Client: My target is a bacterial RelE/ParE family toxin from a type II toxin-antitoxin system, and my binder is a 63-residue minibinder.

Target sequence: MPETTIHFFREDDGTVPFNEWLEELAQQNPKVRNKCLTYLRHLQREGHELRRPTADLLRDGIYELRPSYQGVNYRILYGFAGQGLVVVSHGITKEKRVPPAEIENAVARLAAYRKDPKRHSYPMDVLDE

Starting binder: MREKARELYSELTDKEKARFKRFMEKRGFSMDTLDEALADPADVEVFLIMLEIFKEILREEEN

Predicted starting complex, target first:
């Protein structure tokens, strides 16, 4: 079966917020970055079929992947931008709940992606290990 | 799901288990014990998929 395509959101200036976040995690502990990427590989296989406890819908079309490592909870915010296409907005370290501002940021990024996908896309497969 | 993961893992030989542990540790899982690897419910589903992929790799090597 065809896997879901995953793009990371890319800003107008070319930066990729999710990549910046992964680099920060890797500087502290490469295993955390690897686990986040493993969760994304799972999302690639399952797409819209992915459910709790691994993923969940937050609101306004924004979903979260839910990796944890040594008691620390991480969230990867993403949404669907077409049949078989996921766009990752960014990742966060969660302390209590996903702040509403982070959800609003992801909504805006998905909207910007839909208006100009070529400008705002960074394909996940570029991050091959 | 946890019980299925334990059952499928138990089907691996000792050599395959050691190899699978390295496979999973490279992917960010602690494999010191199976109970630890499966403690977080979110991890169980990911574990099952990674184990399925690993078994596919083993089958391809036999051919």

What is the site like?

Consultant: It combines a helical face of the target, including K31, K35, T38, Y39 and H42, with loops carrying P53, T54, R66 and Y69. Every structure and outcome here is computed rather than measured.

Client: Take each variant against the best design so far. Should I prioritize swapping the binder's R to Y at position 27?

Consultant: No, predicted binding falls. In the binder's second helix, R27 rests against target T38 and makes a backbone hydrogen bond with it. The tyrosine variant has no reliable pose, so the cause is unclear.

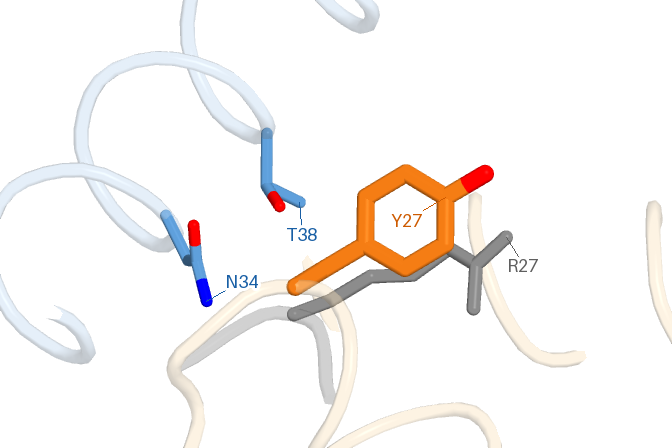
R to Y at position 27, overlaid on the earlier pose near target N34 and T38, with the old side chain gray, the new orange and target residues blue. Each close-up shows one of several predicted models, with close polar atoms joined by dashes; the text counts only contacts that most of the models share.

Client: Would G to Y at position 28 give a firmer hold?

Consultant: No, a far weaker one is predicted. This loop glycine only grazes target K31, N34, K35 and Y69, and the variant cannot be placed confidently. Perhaps the turn needs glycine's small size or backbone freedom.

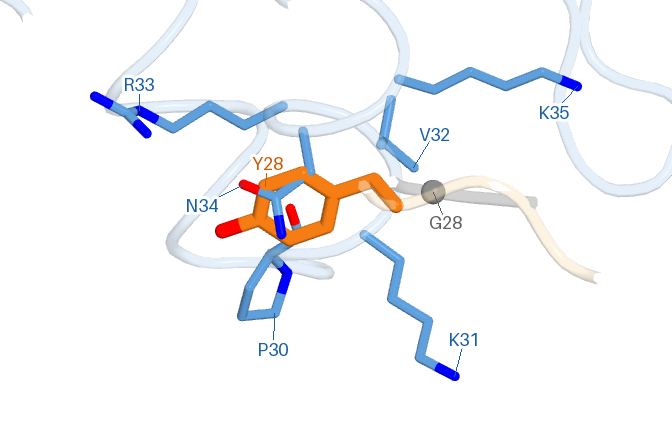
G to Y at position 28, overlaid on the earlier pose near target K31, N34 and K35.

Client: Is P to H at position 41 harmful or helpful?

Consultant: Very harmful, the predictions suggest. Proline, in the binder's fourth helix, sits against target P53. Histidine leaves the pose uncertain, and its larger ring may fit poorly.

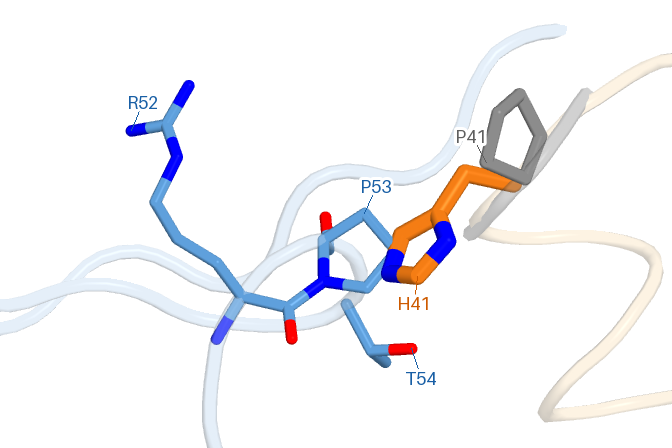
P to H at position 41, overlaid on the earlier pose near target R52, P53 and T54.

Client: Does V to D at position 46 improve or worsen binding?

Consultant: It greatly worsens predicted binding. Valine, also in the fourth helix, nestles against target Y39 and H42. No dependable pose emerges with aspartate, plausibly because burying a charge there is costly.

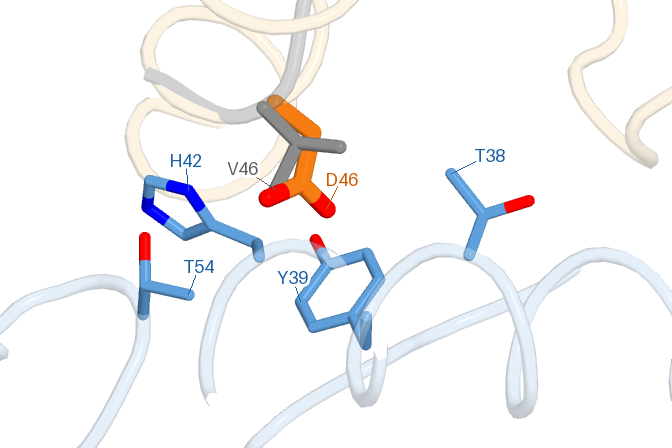
V to D at position 46, overlaid on the earlier pose near target Y39 and H42.

Client: Is binding lower or higher after G to I at position 28?

Consultant: Far lower, as modelled. Glycine's light contacts again give way to an uncertain pose, suggesting that this loop tolerates aliphatic bulk as poorly as aromatic bulk.

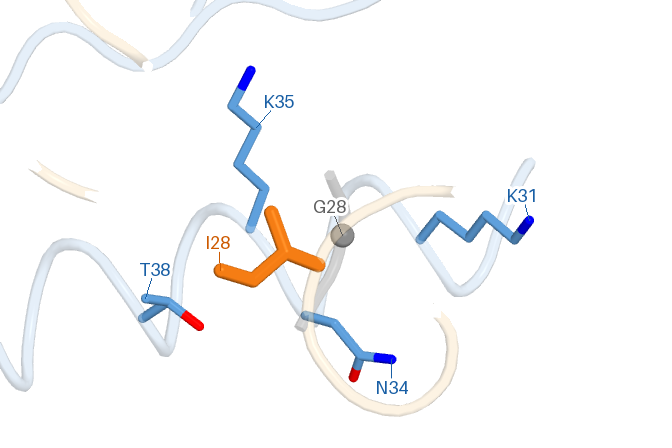
G to I at position 28, near target K31, N34 and K35.

Client: How would you categorise A to G at position 42?

Consultant: Affinity-reducing, by prediction. Alanine, in the fourth helix, touches target Y39 and P53 and makes backbone hydrogen bonds with Y39 and T54. Glycine merely brushes target K35 and S68 in a shifted pose, where binder F29 and D40 gain contacts but K26 and R27 lose theirs. The methyl group probably helps seat the helix.

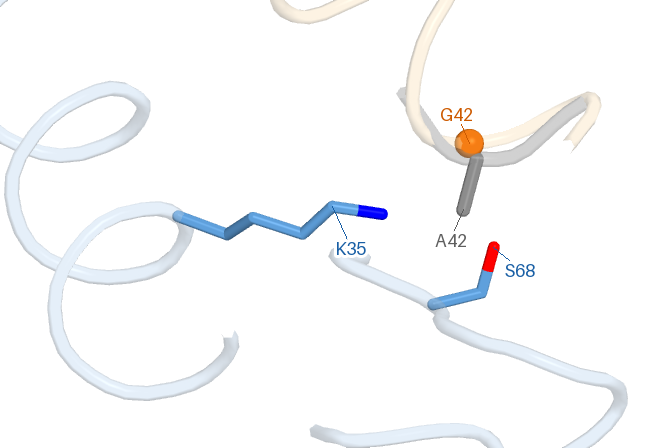
A to G at position 42, with the old binder overlaid on the new pose near target K35 and S68.

Client: Should I prioritize S to D at position 30?

Consultant: Yes, predicted binding rises sharply, making this the best design so far. The loop serine has no steady partner, whereas aspartate forms a salt bridge with target K31 and both touches and hydrogen-bonds to Y69. A negative charge seems to suit that lysine. Binder F29 also gains a backbone hydrogen bond to target K31, while binder A42 loses its bond to target T54.

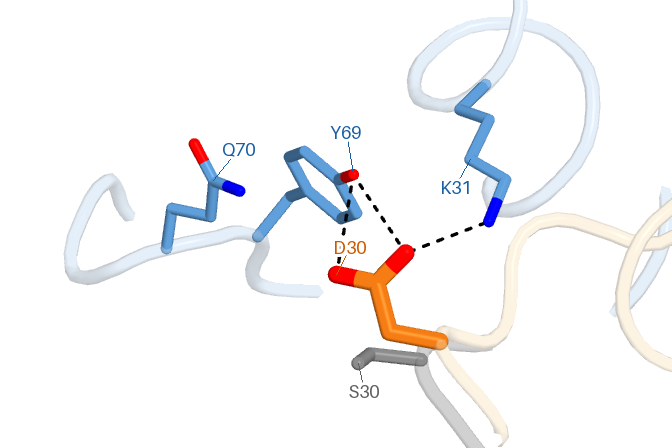
S to D at position 30, near target K31, Y69 and Q70.

Client: Would the hold be firmer with E to D at position 25, P to N at position 41 and E to D at position 52?

Consultant: Yes, it is predicted to be firmer, and all three carry forward. In the second helix, D25 forms a salt bridge with target K31, which glutamate hardly contacts. Binder N41 keeps the packing against target P53, D52 drops a faint contact with target R45, and E45 gains a hydrogen bond to target H42. No single swap can take the credit.

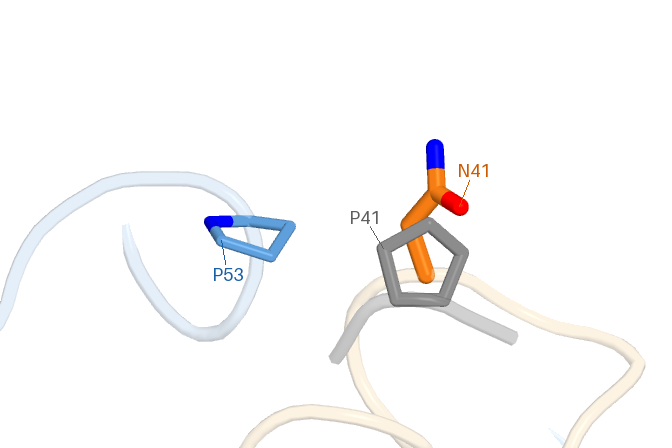
P to N at position 41, beside target P53.

Client: Is M to L at position 50 harmful or helpful?

Consultant: Helpful in the predictions, so it joins the best design so far. This fourth-helix methionine leans on target T38, while leucine only skims it. The contacts don't explain the gain.

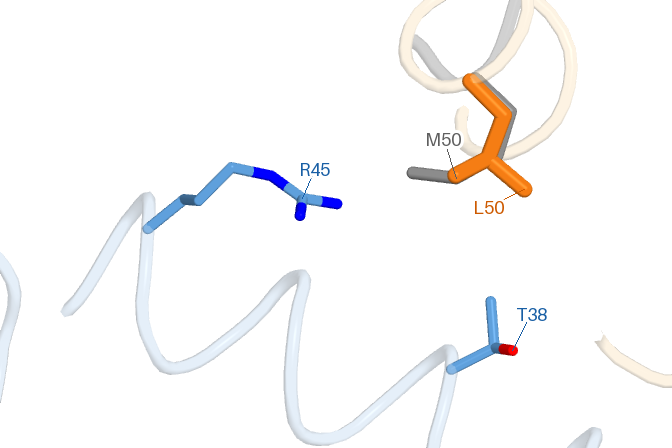
M to L at position 50, near target T38 and R45.

Client: Does N to P at position 41 improve or worsen binding?

Consultant: Neither; predicted binding is about the same, and asparagine stays. Both residues lie against target P53, and a hydrogen bond gained between binder D40 and target S68 brings no evident benefit.

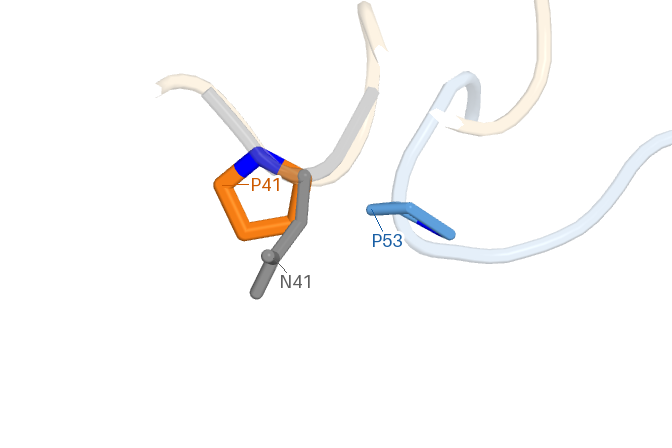
N to P at position 41, beside target P53.

Client: Is binding lower or higher after D to E at position 14, A to R at position 42 and E to D at position 45?

Consultant: Much lower, as computed. Arginine keeps contact with target Y39 and P53 and adds hydrogen bonds, but brings its positive charge near target R66 and R75. The shorter D45 loses glutamate's hydrogen bonds to target H42 and T54. Either change could hurt, while binder position 14 has no steady contact before or after.

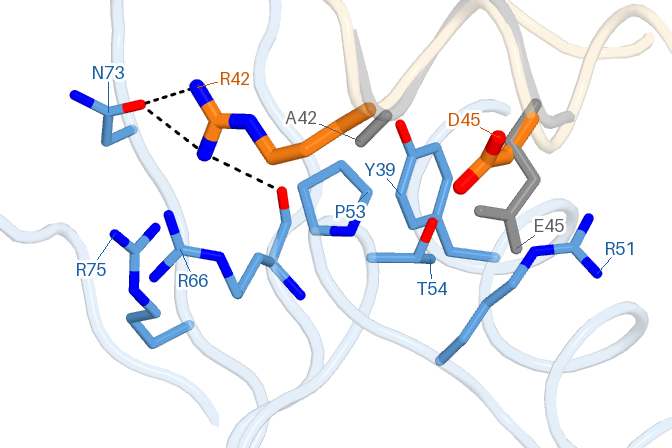
A to R at position 42 and E to D at position 45, near target Y39, T54, R66 and R75.

Client: How would you categorise V to T at position 46?

Consultant: Strongly affinity-reducing, by prediction. Threonine still sits against target Y39 and H42, even hydrogen-bonding to H42, though binder E45 loses its packing against target T54. Because threonine resembles valine in shape, polarity is the likely problem, as with aspartate.

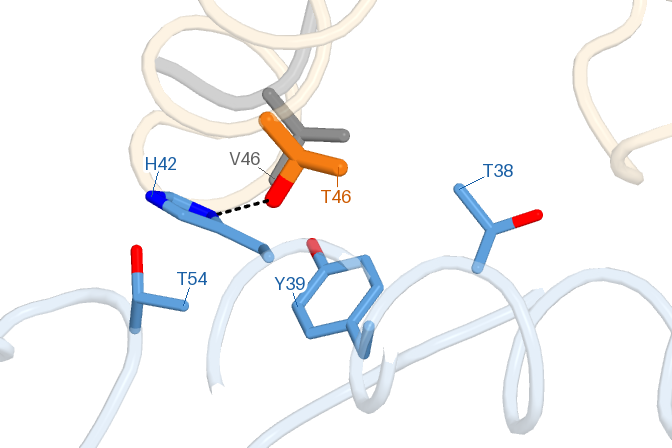
V to T at position 46, near target Y39, H42 and T54.

Client: Should I prioritize combining A to G at position 42, V to I at position 46 and I to E at position 53?

Consultant: No, expected binding falls. Glycine gives up alanine's close fit against target Y39, P53 and T54. That may outweigh I46 reaching target T54 and E53 forming a salt bridge with target R45, though their effects aren't separated.

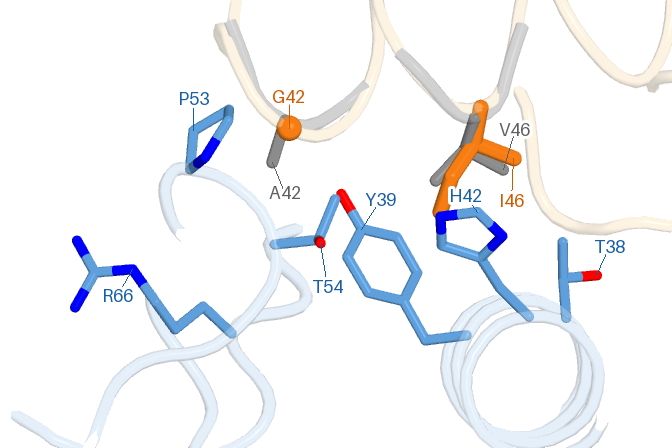
A to G at position 42 and V to I at position 46, near target Y39, H42, P53 and T54.

Client: Would the binder hold more firmly with D to L at position 25, D to P at position 30 and N to L at position 41?

Consultant: No, far less firmly, as modelled. The pose changes, and none of the new residues finds a steady partner. Both aspartates' salt bridges to target K31 disappear, along with these positions' contacts to target Y69, Q70 and P53.

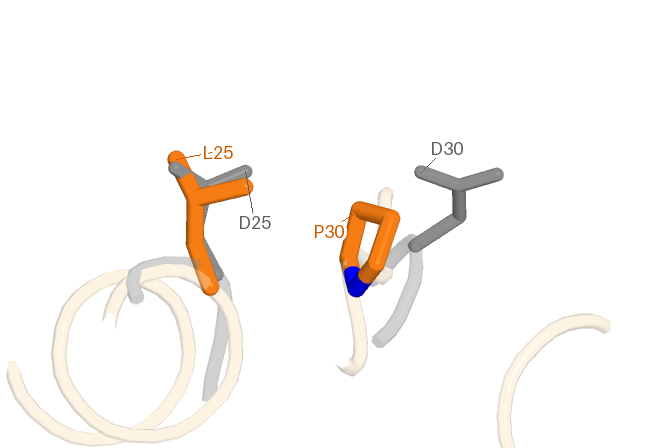
D to L at position 25 and D to P at position 30, with the old binder overlaid on the new pose.

Client: Is F to Q at position 29 harmful or helpful?

Consultant: Very harmful to predicted binding. Glutamine still lies against target K35, but the backbone hydrogen bond to K31 goes, as does binder D30's bond to target Q70. The aromatic ring may brace this loop.

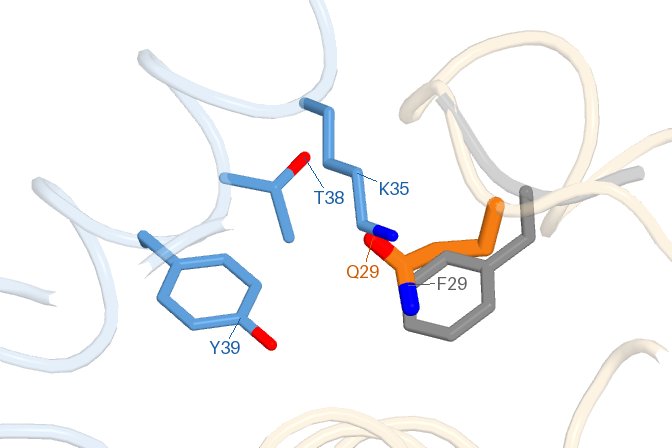
F to Q at position 29, near target K35, T38 and Y39.

Client: Do D to E at position 25, A to R at position 42 and V to L at position 46 improve or worsen binding?

Consultant: Together they worsen predicted binding. Glutamate loses the salt bridge to target K31, and arginine again approaches positively charged target R66 and R75. Leucine retains contact with target Y39 and H42, but its own effect is unknown.

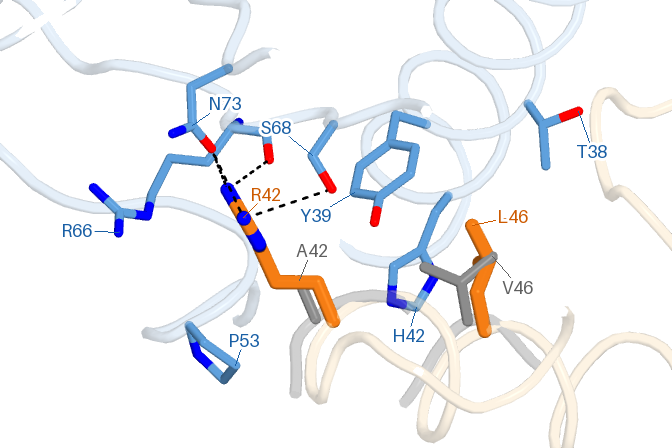
A to R at position 42 and V to L at position 46, near target Y39, H42 and R66.

Client: On the best design so far, is binding lower or higher after R to Y at position 27?

Consultant: Far lower, by prediction. Tyrosine preserves arginine's contacts with target T38, and binder D40 gains a hydrogen bond to target S68. However, binder F29 loses its backbone bond to target K31, hinting at a disturbed loop.

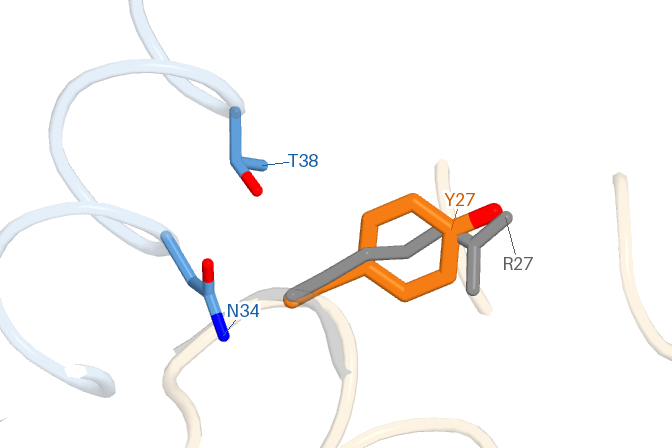
R to Y at position 27, near target N34 and T38.

Client: Which design is best overall?

Consultant: The one combining E to D at position 25, S to D at position 30, P to N at position 41, M to L at position 50 and E to D at position 52. It is predicted to bind far better than the start, with a confidently modelled interface.

Its sequence: MREKARELYSELTDKEKARFKRFMDKRGFDMDTLDEALADNADVEVFLILLDIFKEILREEEN

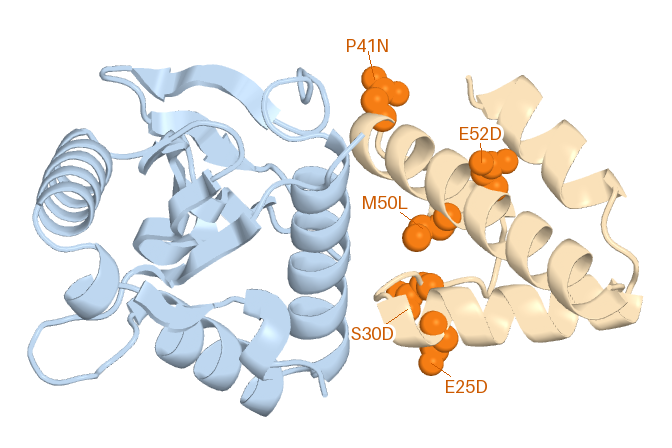
The final complex, with the target pale blue, the binder pale orange and side chains that differ from the start as orange spheres.

Client: What does this target want from a binder?

Consultant: The predictions favor acidic side chains around target K31, most clearly binder D30, with D25 supported only in combinations. Nearby, they favor keeping binder R27, a glycine at 28 and an aromatic F29.

On the binder's fourth helix, they favor small A42 and nonpolar V46 against target Y39, compact asparagine or proline at 41, and leucine over methionine at 50. Binder D43 pairs with target K35, and binder E45 is long enough to hydrogen-bond to target H42 and T54.

They argue against tyrosine at 27, bulk at 28, glutamine at 29, histidine at 41, glycine at 42 and polar residues at 46. Arginine at 42 also looks unfavorable beside the target's own arginines, although it appears only alongside other swaps.